Substitutions in a minibinder against Spirosoma transcription-repair coupling factor

The target was transcription-repair coupling factor from Spirosoma, possibly a single domain of it.

Target sequence: MFVHTVFFWLRHPESQDDHQALRAGLEGLKSITDITTAYVGTPAETRRPVIDHSYDFALTLVFADKAAHDAYQVHPGHLAFVDKCSHLWERVQIYDAVS

Starting binder (92 residues): SFAERQEAKFLYALADMLAIAKDMYRKKPNWKKTGKYLKKQGKKLKKFYDKYKHLFSPLTRKTGDNIFSGVENIESKETLEKLLREGEKMLV

Predicted starting complex, target first:
């Protein structure tokens, strides 16, 4: 399995419209058939020094392998998401893991 | 497919170039030095792009054309910083 995890920081975190727009864009990614499993989330209500809750959205995507992940990265639906939504965030952090 | 592999290689290399430049600039905000790095690395990546862009999707070509135009037009702190923000849009 290849697990692609992305954390997003909104440019305007107080904007409900921006929050809703990015959520809709992220939920739209779930229709891309290269993805085995997808989750879109916000920070949980957990608070410990080692927990980073400063992000606005978390995207967790599970792929069968790296080839499926690479197909996602060039998929028209993903490229359209980036084109439409990338102005909404100021920062991303990515973690890629294999099992 | 071969076409998808070249497109992915291009997008990874383009995003990595911008990420390295952003890290350089964050550590030491020298827009001329960072701009010199981008112009040098951009020339290398442009050769790959020109060779394979006929295989790329329209959105990938739009991204490539925009970034390389941005690299050629680094003329100030502001134009550099605008270009570095493009890296935060990629490979999510």
């Amino acid at each position: 399995m290849f697990v692609h995890t992305v954390f997003f920081w909104l440019r305007h975190p107080e904007s409900q419209d921006d929050h809703q727009a990015l959520r809709a864009g992220l939920e739209g990614l779930k229709s891309i058939t290269d993805i085995t499993t997808a989750y879109v989330g916000t920070p949980a209500e957990t608070r410990r020094p080692v927990i980073d809750h400063s992000y606005d959205f978390a995207l967790t995507l599970v792929f069968a392998d790296k080839a499926a992940h690479d197909a996602y990265q060039v998929h028209p639906g993903h490229l359209a998401f980036v084109d439409k939504c990338s102005h909404l965030w100021e920062r991303v952090q990515i973690y890629d893991a294999v099992s | 497919s071969f076409a998808e592999r070249q497109e992915a290689k291009f997008l990874y290399a383009l995003a990595d170039m911008l990420a390295i430049a952003k890290d350089m600039y964050r550590k030491k905000p020298n827009w001329k030095k960072t701009g010199k790095y981008l112009k040098k690395q951009g020339k290398k990546l442009k050769k790959f792009y020109d060779k394979y862009k006929h295989l790329f999707s329209p959105l990938t070509r739009k991204t490539g054309d925009n970034i390389f135009s941005g690299v050629e037009n680094i003329e100030s702190k502001e134009t550099l910083e605008k270009l570095l923000r493009e890296g935060e849009k990629m490979l999510v």

All structures and binding effects described here were computed, not measured.

1. E88A+K89E, applied to the starting binder (the initial baseline), yielded a far looser predicted binder. In helix 4, Glu88 had hydrogen-bonded to target Trp89 and to the backbone of target Val92, while Lys89 lay against target Ser86. Alanine removed a hydrogen-bonding side chain and glutamate reversed a charge, but the variant could not be placed reliably, and neither effect was isolated.

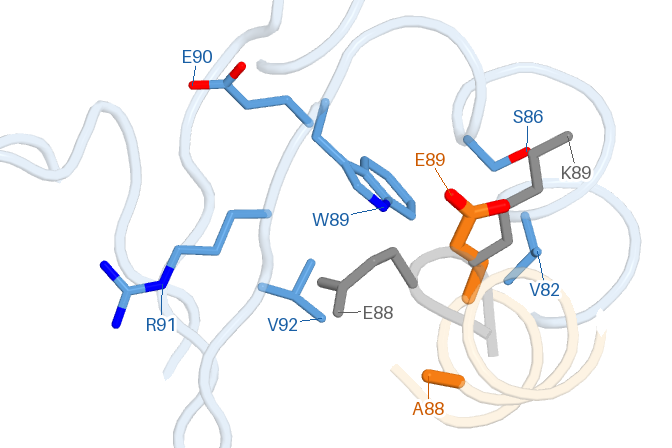
E88A+K89E near target Ser86, Trp89 and Val92, with old side chains gray, new ones orange and target residues blue. These views use one predicted model apiece and draw its polar contacts as dashes; the text counts only contacts that most of the models share.

2. Given Y12H+E88P+K89R+L91A, the variant was expected to fall far short of the baseline. No dependable binding mode emerged. Tyr12 in helix 1 had hydrogen-bonded to target His69 and Asp70, and Leu91 in helix 4 had met target Gln73 through both packing and a backbone hydrogen bond. Both side chains were shortened, and proline at 88 may also have distorted helix 4.

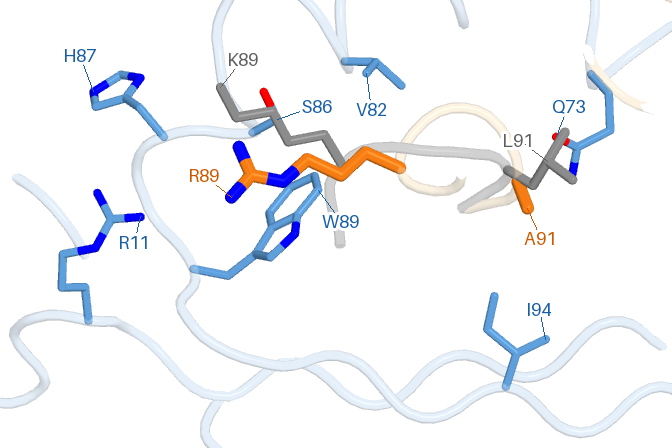
K89R and L91A near target Gln73, Ser86 and Trp89.

3. The A21G+N66K variant was predicted to bind much more tightly and became the baseline. Neither position, in helices 1 and 3 respectively, touched the target consistently before or after. Elsewhere, binder Leu11 replaced Glu4 and Glu7 against target Val74, Lys62 settled against target Asp83, Glu88 came to rest on target Val92, and Tyr12 lost its hydrogen bond to target His69. The benefit was presumably indirect, perhaps a reseating that gave Val74 a nonpolar partner.

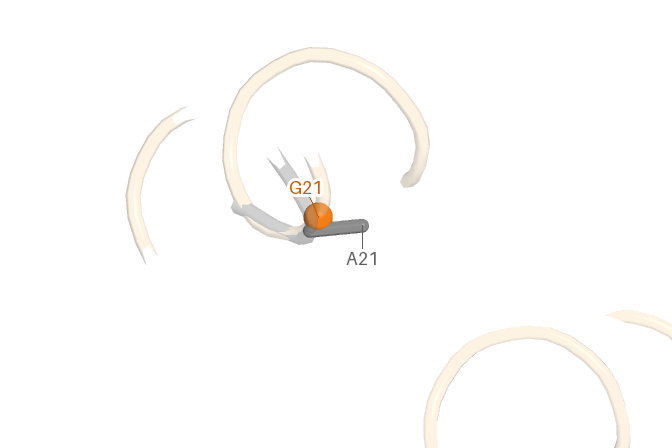
A21G, with the old binder overlaid on the new pose and no target residue close enough to be drawn.

4. Computed for K44E: much weaker binding. This charge reversal in helix 2 lay away from the interface, yet binder Lys62 and Glu88 lost their packing, and the backbone of binder Val92 lost a hydrogen bond to target His4. Glu7 returned to target Val74, and Tyr12 hydrogen-bonded to target His69 and Asp70. The interface thus drifted toward its starting arrangement, for reasons the contacts did not reveal.

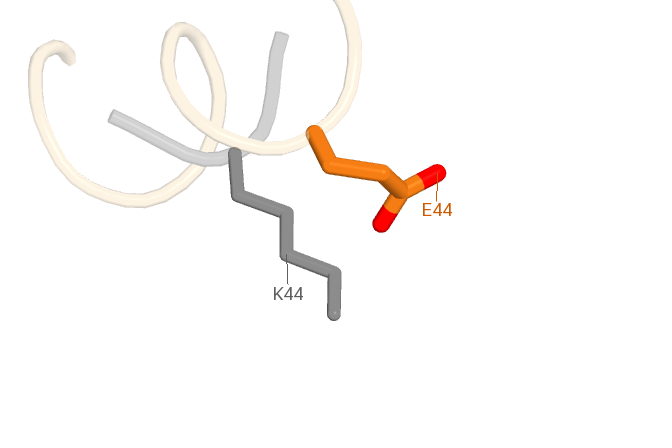
K44E, with no target residue close enough to be drawn.

5. The A15V+G35A variant was modelled as binding more tightly than the baseline, and both substitutions were kept. Ala15 in helix 1 had made no lasting contact, whereas the larger valine reached target Gln73. Position 35 stayed off the interface, although alanine generally stabilizes a helix better than glycine and may have firmed helix 2. Either change could have contributed.

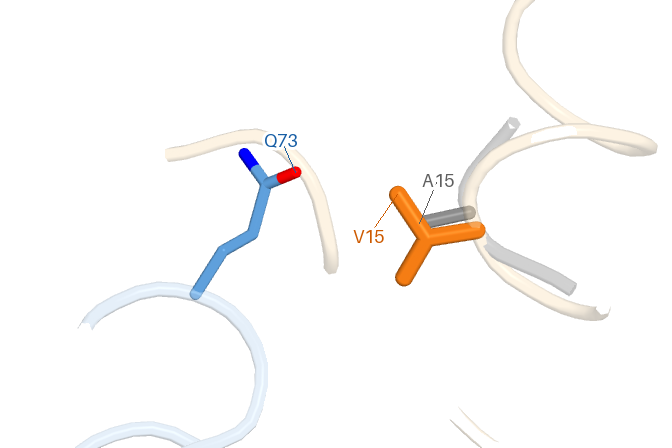
A15V beside target Gln73.

6. Predicted binding after A8L improved, and the substitution was carried forward. Ala8 in helix 1 had no stable contact with the target, while leucine grazed target Val74. A longer nonpolar side chain plausibly suited this hydrophobic spot, though so light a contact may not have been the whole explanation.

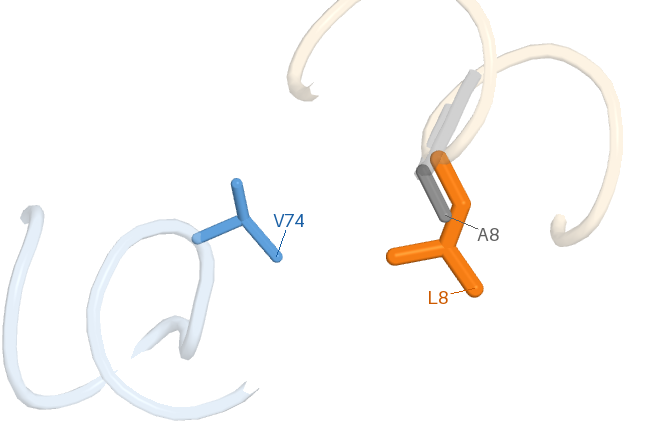
A8L beside target Val74.

7. L11F+K89Y, applied to the baseline, yielded a far looser binder in the prediction, with no well-defined complex. Binder Leu11 had nestled against target Val74 and Leu79, and Lys89 against target Ser86 and Trp89. Rigid aromatic rings may have fitted one or both sites less well than the flexible chains they replaced.

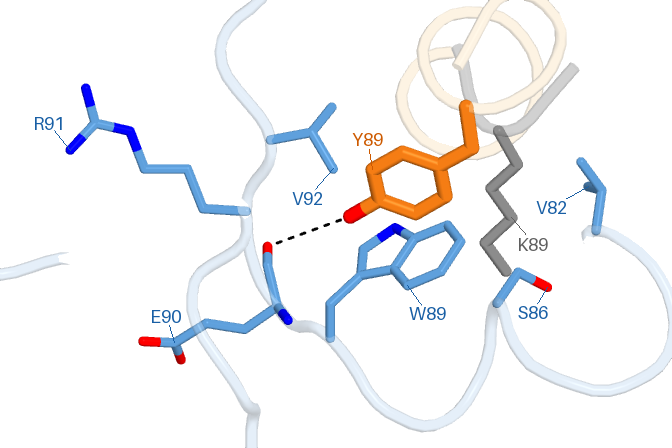
K89Y near target Ser86 and Trp89.

8. Given K62Y+E88M+L91V+V92I, binding was expected to fall far below that of the baseline. The variant's placement was uncertain. Tyrosine could not preserve the salt bridge from Lys62 in helix 3 to target Asp83. The binder's C-terminal Val92 had sat among target Val6, Phe8, Phe81, Trp89 and Val92, with backbone hydrogen bonds to His4 and Tyr72. Isoleucine may have overfilled this hydrophobic pocket, but the accompanying substitutions left the cause open.

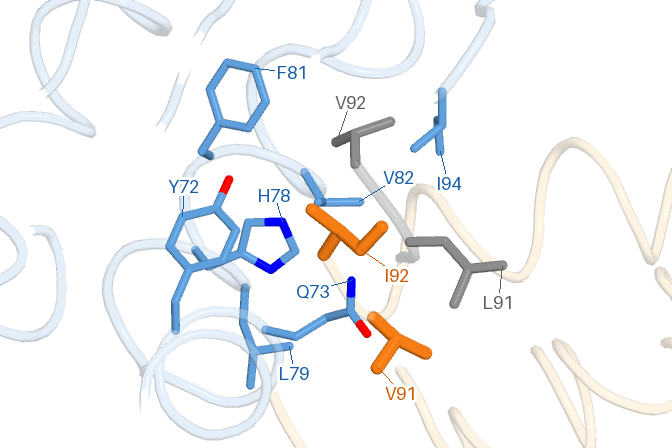
L91V and V92I near target Tyr72, Gln73 and Phe81, with the variant overlaid on the earlier design's pose.

9. The F68L+S76D variant was predicted to bind about as tightly as the baseline and was not adopted. Position 68 in helix 3 and position 76 in a loop had no persistent target contact in either form, consistent with their joint tolerance of a smaller hydrophobe and an added charge.

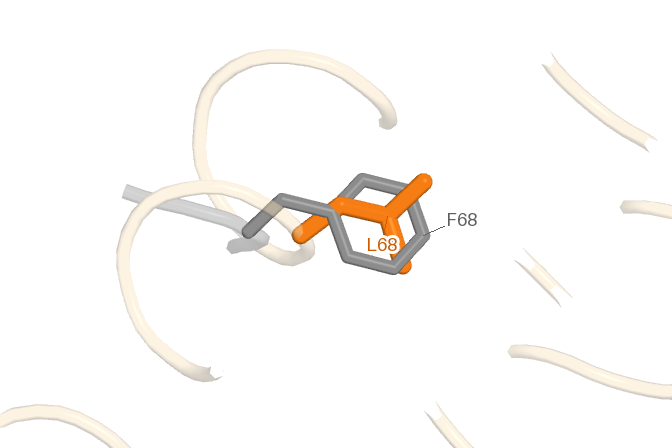
F68L, with no target residue close enough to be drawn.

10. Computed for L8D+L11F+E88D+M90A: much weaker binding, without a trustworthy pose. Aspartate put a charge where binder Leu8 had brushed target Val74, and phenylalanine again replaced Leu11. In helix 4, shorter side chains replaced Glu88, which had rested on target Val92, and Met90, which had skimmed target Gln73, His78, Leu79 and Val82. Disrupted nonpolar packing was a plausible cause.

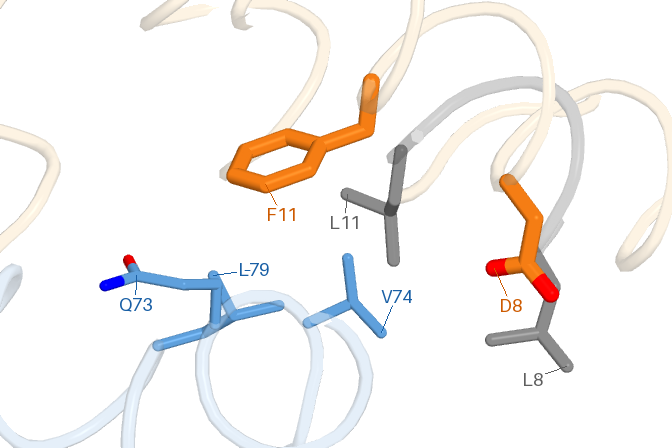
L8D and L11F near target Gln73, Val74 and Leu79.

11. The V15K+L59F variant was modelled as binding far less tightly than the baseline and could not be positioned with confidence. Binder Val15 had contacted target Gln73, and Leu59 in helix 3 had fitted against Leu79, Ala80 and Asp83 on a target helix. A long, charged lysine or a broad phenyl ring may have spoiled these fits.

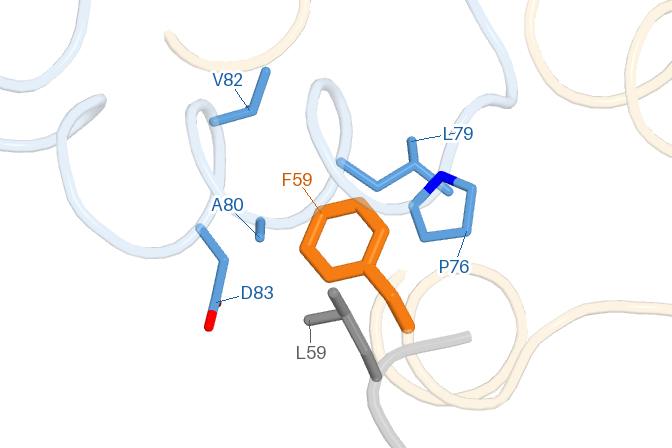
L59F near target Leu79, Ala80 and Asp83.

12. Predicted binding after R26Q remained comparable, and the baseline was retained. Neither arginine nor glutamine at this helix 1 position engaged the target, so the positive charge appeared dispensable.

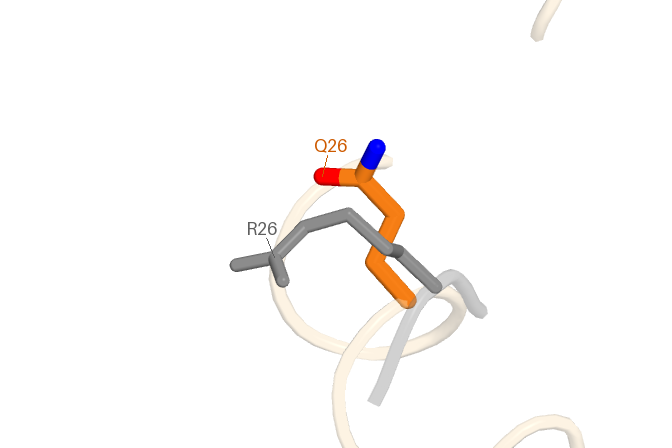
R26Q, with no target residue close enough to be drawn.

13. L59F+E88M+K89D+V92I, applied to the baseline, yielded a far looser predicted binder with no reliable docking arrangement. The substitutions altered the binder's contact with target Leu79 and Ala80, the residues beside target Ser86, Trp89 and Val92, and the occupant of the hydrophobic pocket. L59F, E88M and V92I had each appeared in a much weaker variant before, but never alone.

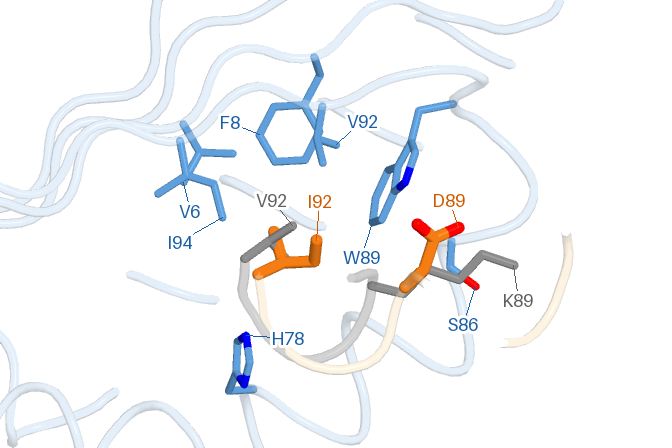
V92I and K89D near target Val6, Phe8, Ser86 and Trp89.

14. Given L8E+K89E, the variant was expected to fall short of the baseline. Binder Glu8 lost leucine's light contact with target Val74. Glu89 maintained the packing against target Ser86 and Trp89 and added a hydrogen bond to Ser86, so an acid at 89 was compatible with the binding mode. Together with the A8L result, this pointed toward position 8, although a cost from the charge reversal was not excluded.

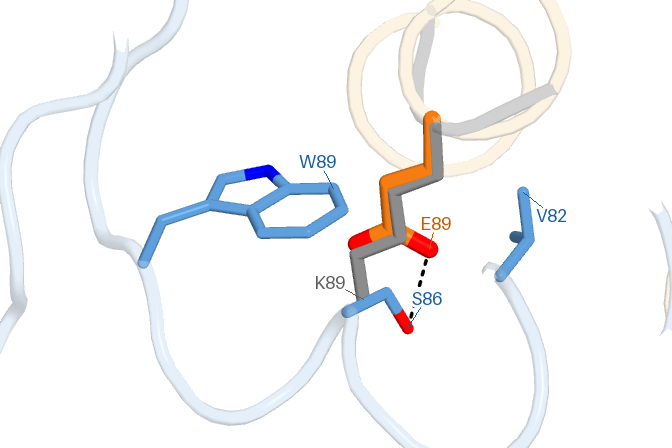
K89E near target Val82, Ser86 and Trp89.

15. The L11Y+L91Y variant was predicted to bind less tightly, despite a broader interface. Binder Tyr11 retained target Val74 and Leu79 and also reached Gln73. Tyr91 spread across target His4, His69, Gln73, Ile94 and Asp96 and hydrogen-bonded to Asp96, but the backbone hydrogen bond from position 91 to Gln73 disappeared. Binder Leu8 and Tyr12 gained contacts with target Asp70, while Tyr12 left target Val74 and Glu88 left target Val92. The rings may have been accommodated at the expense of better-fitting interactions.

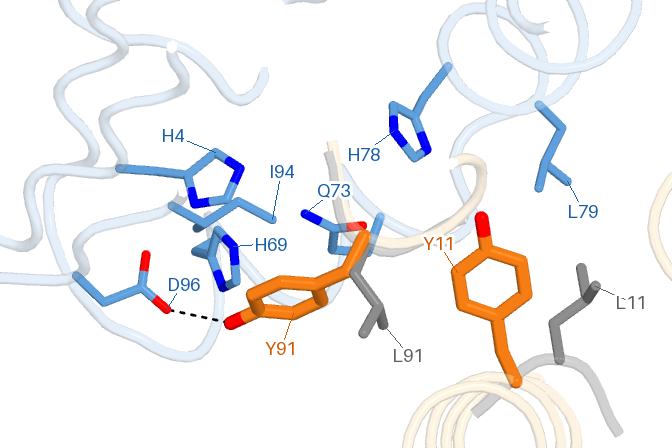
L11Y+L91Y near target His4, Gln73, Leu79, Ile94 and Asp96.

16. Computed for V15A+L59I: much weaker binding. Binder Ile59 touched the same target residues as leucine had, but Ala15 no longer reached target Gln73. Helix 1 also appeared to shift: Leu11 lost target Val74 and Leu79, Tyr12 lost Val74, and Glu7 and Leu8 lay against Val74 instead. This was consistent with Val15 helping to seat that helix, although isoleucine's different branching could also have mattered.

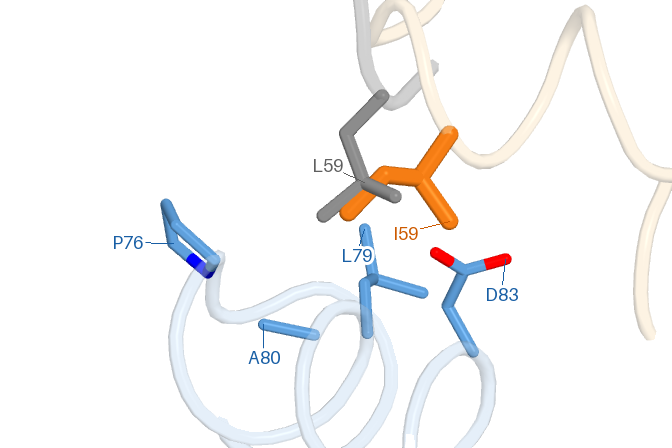
L59I near target Leu79, Ala80 and Asp83.

17. The K22I+T63I+V71I+M90L variant was modelled as binding more tightly and became the baseline. Isoleucine at 63 in helix 3 reached target Leu79, with which threonine had made no stable contact, adding a well-matched hydrophobic partner. Leu90 preserved methionine's glancing contacts, positions 22 and 71 stayed off the interface, and the backbone of binder Leu91 gained a hydrogen bond to target His4. Ile63 offered the most direct explanation, but was not tested alone.

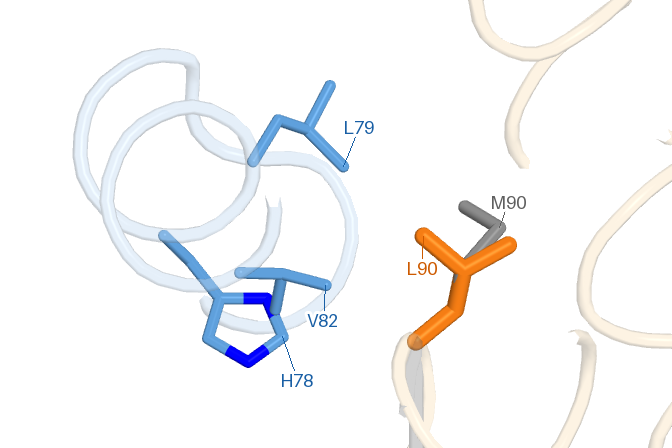
M90L near target His78, Leu79 and Val82.

This last variant was the best overall, with a confidently modelled interface and far tighter predicted binding than the starting design. It carried A8L+A15V+A21G+K22I+G35A+T63I+N66K+V71I+M90L.

Final binder: SFAERQELKFLYALVDMLAIGIDMYRKKPNWKKTAKYLKKQGKKLKKFYDKYKHLFSPLTRKIGDKIFSGIENIESKETLEKLLREGEKLLV

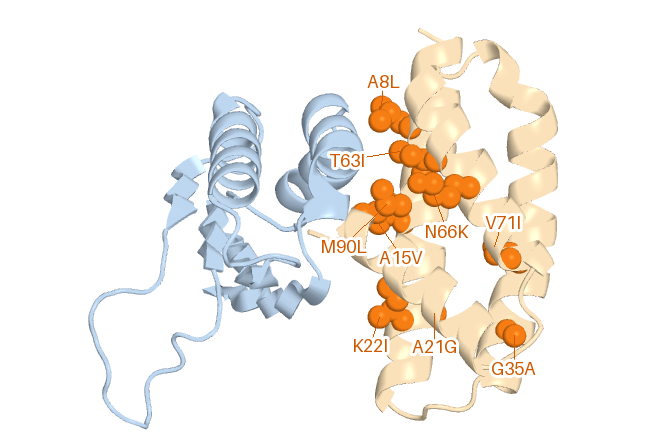
The final complex, with the target pale blue, the binder pale orange and side chains that differ from the start shown as orange spheres.

Overall, the predictions favored mostly aliphatic coverage of the target's helical face. On binder helix 1, this meant Leu11 against target Val74 and Leu79, Tyr12 against Asp70 and Val74, Val15 against Gln73, and leucine at position 8. On helix 3, it meant Leu59 and Ile63 around target Leu79, with a positively charged Lys62 paired with target Asp83.

At the binder's C terminus, the favored designs placed a compact valine in the pocket of target Val6, Phe8, Phe81, Trp89 and Val92. Backbone hydrogen bonds from binder residues 91 and 92 reached target His4, Tyr72 and Gln73, and the long side chains of Glu88 and Lys89 lay along target Val92, Ser86 and Trp89.

The predictions disfavored variants with acids at binder position 8, aromatics at 11, 59 or 91, alanine or lysine in place of Val15, or replacements of Lys62, Glu88 or Val92. These were all tested in combination, so individual blame remained uncertain. Additional contacts did not guarantee tighter predicted binding, and positions off the interface also mattered: the models favored the Gly21 and Lys66 pair and strongly preferred lysine to glutamate at 44.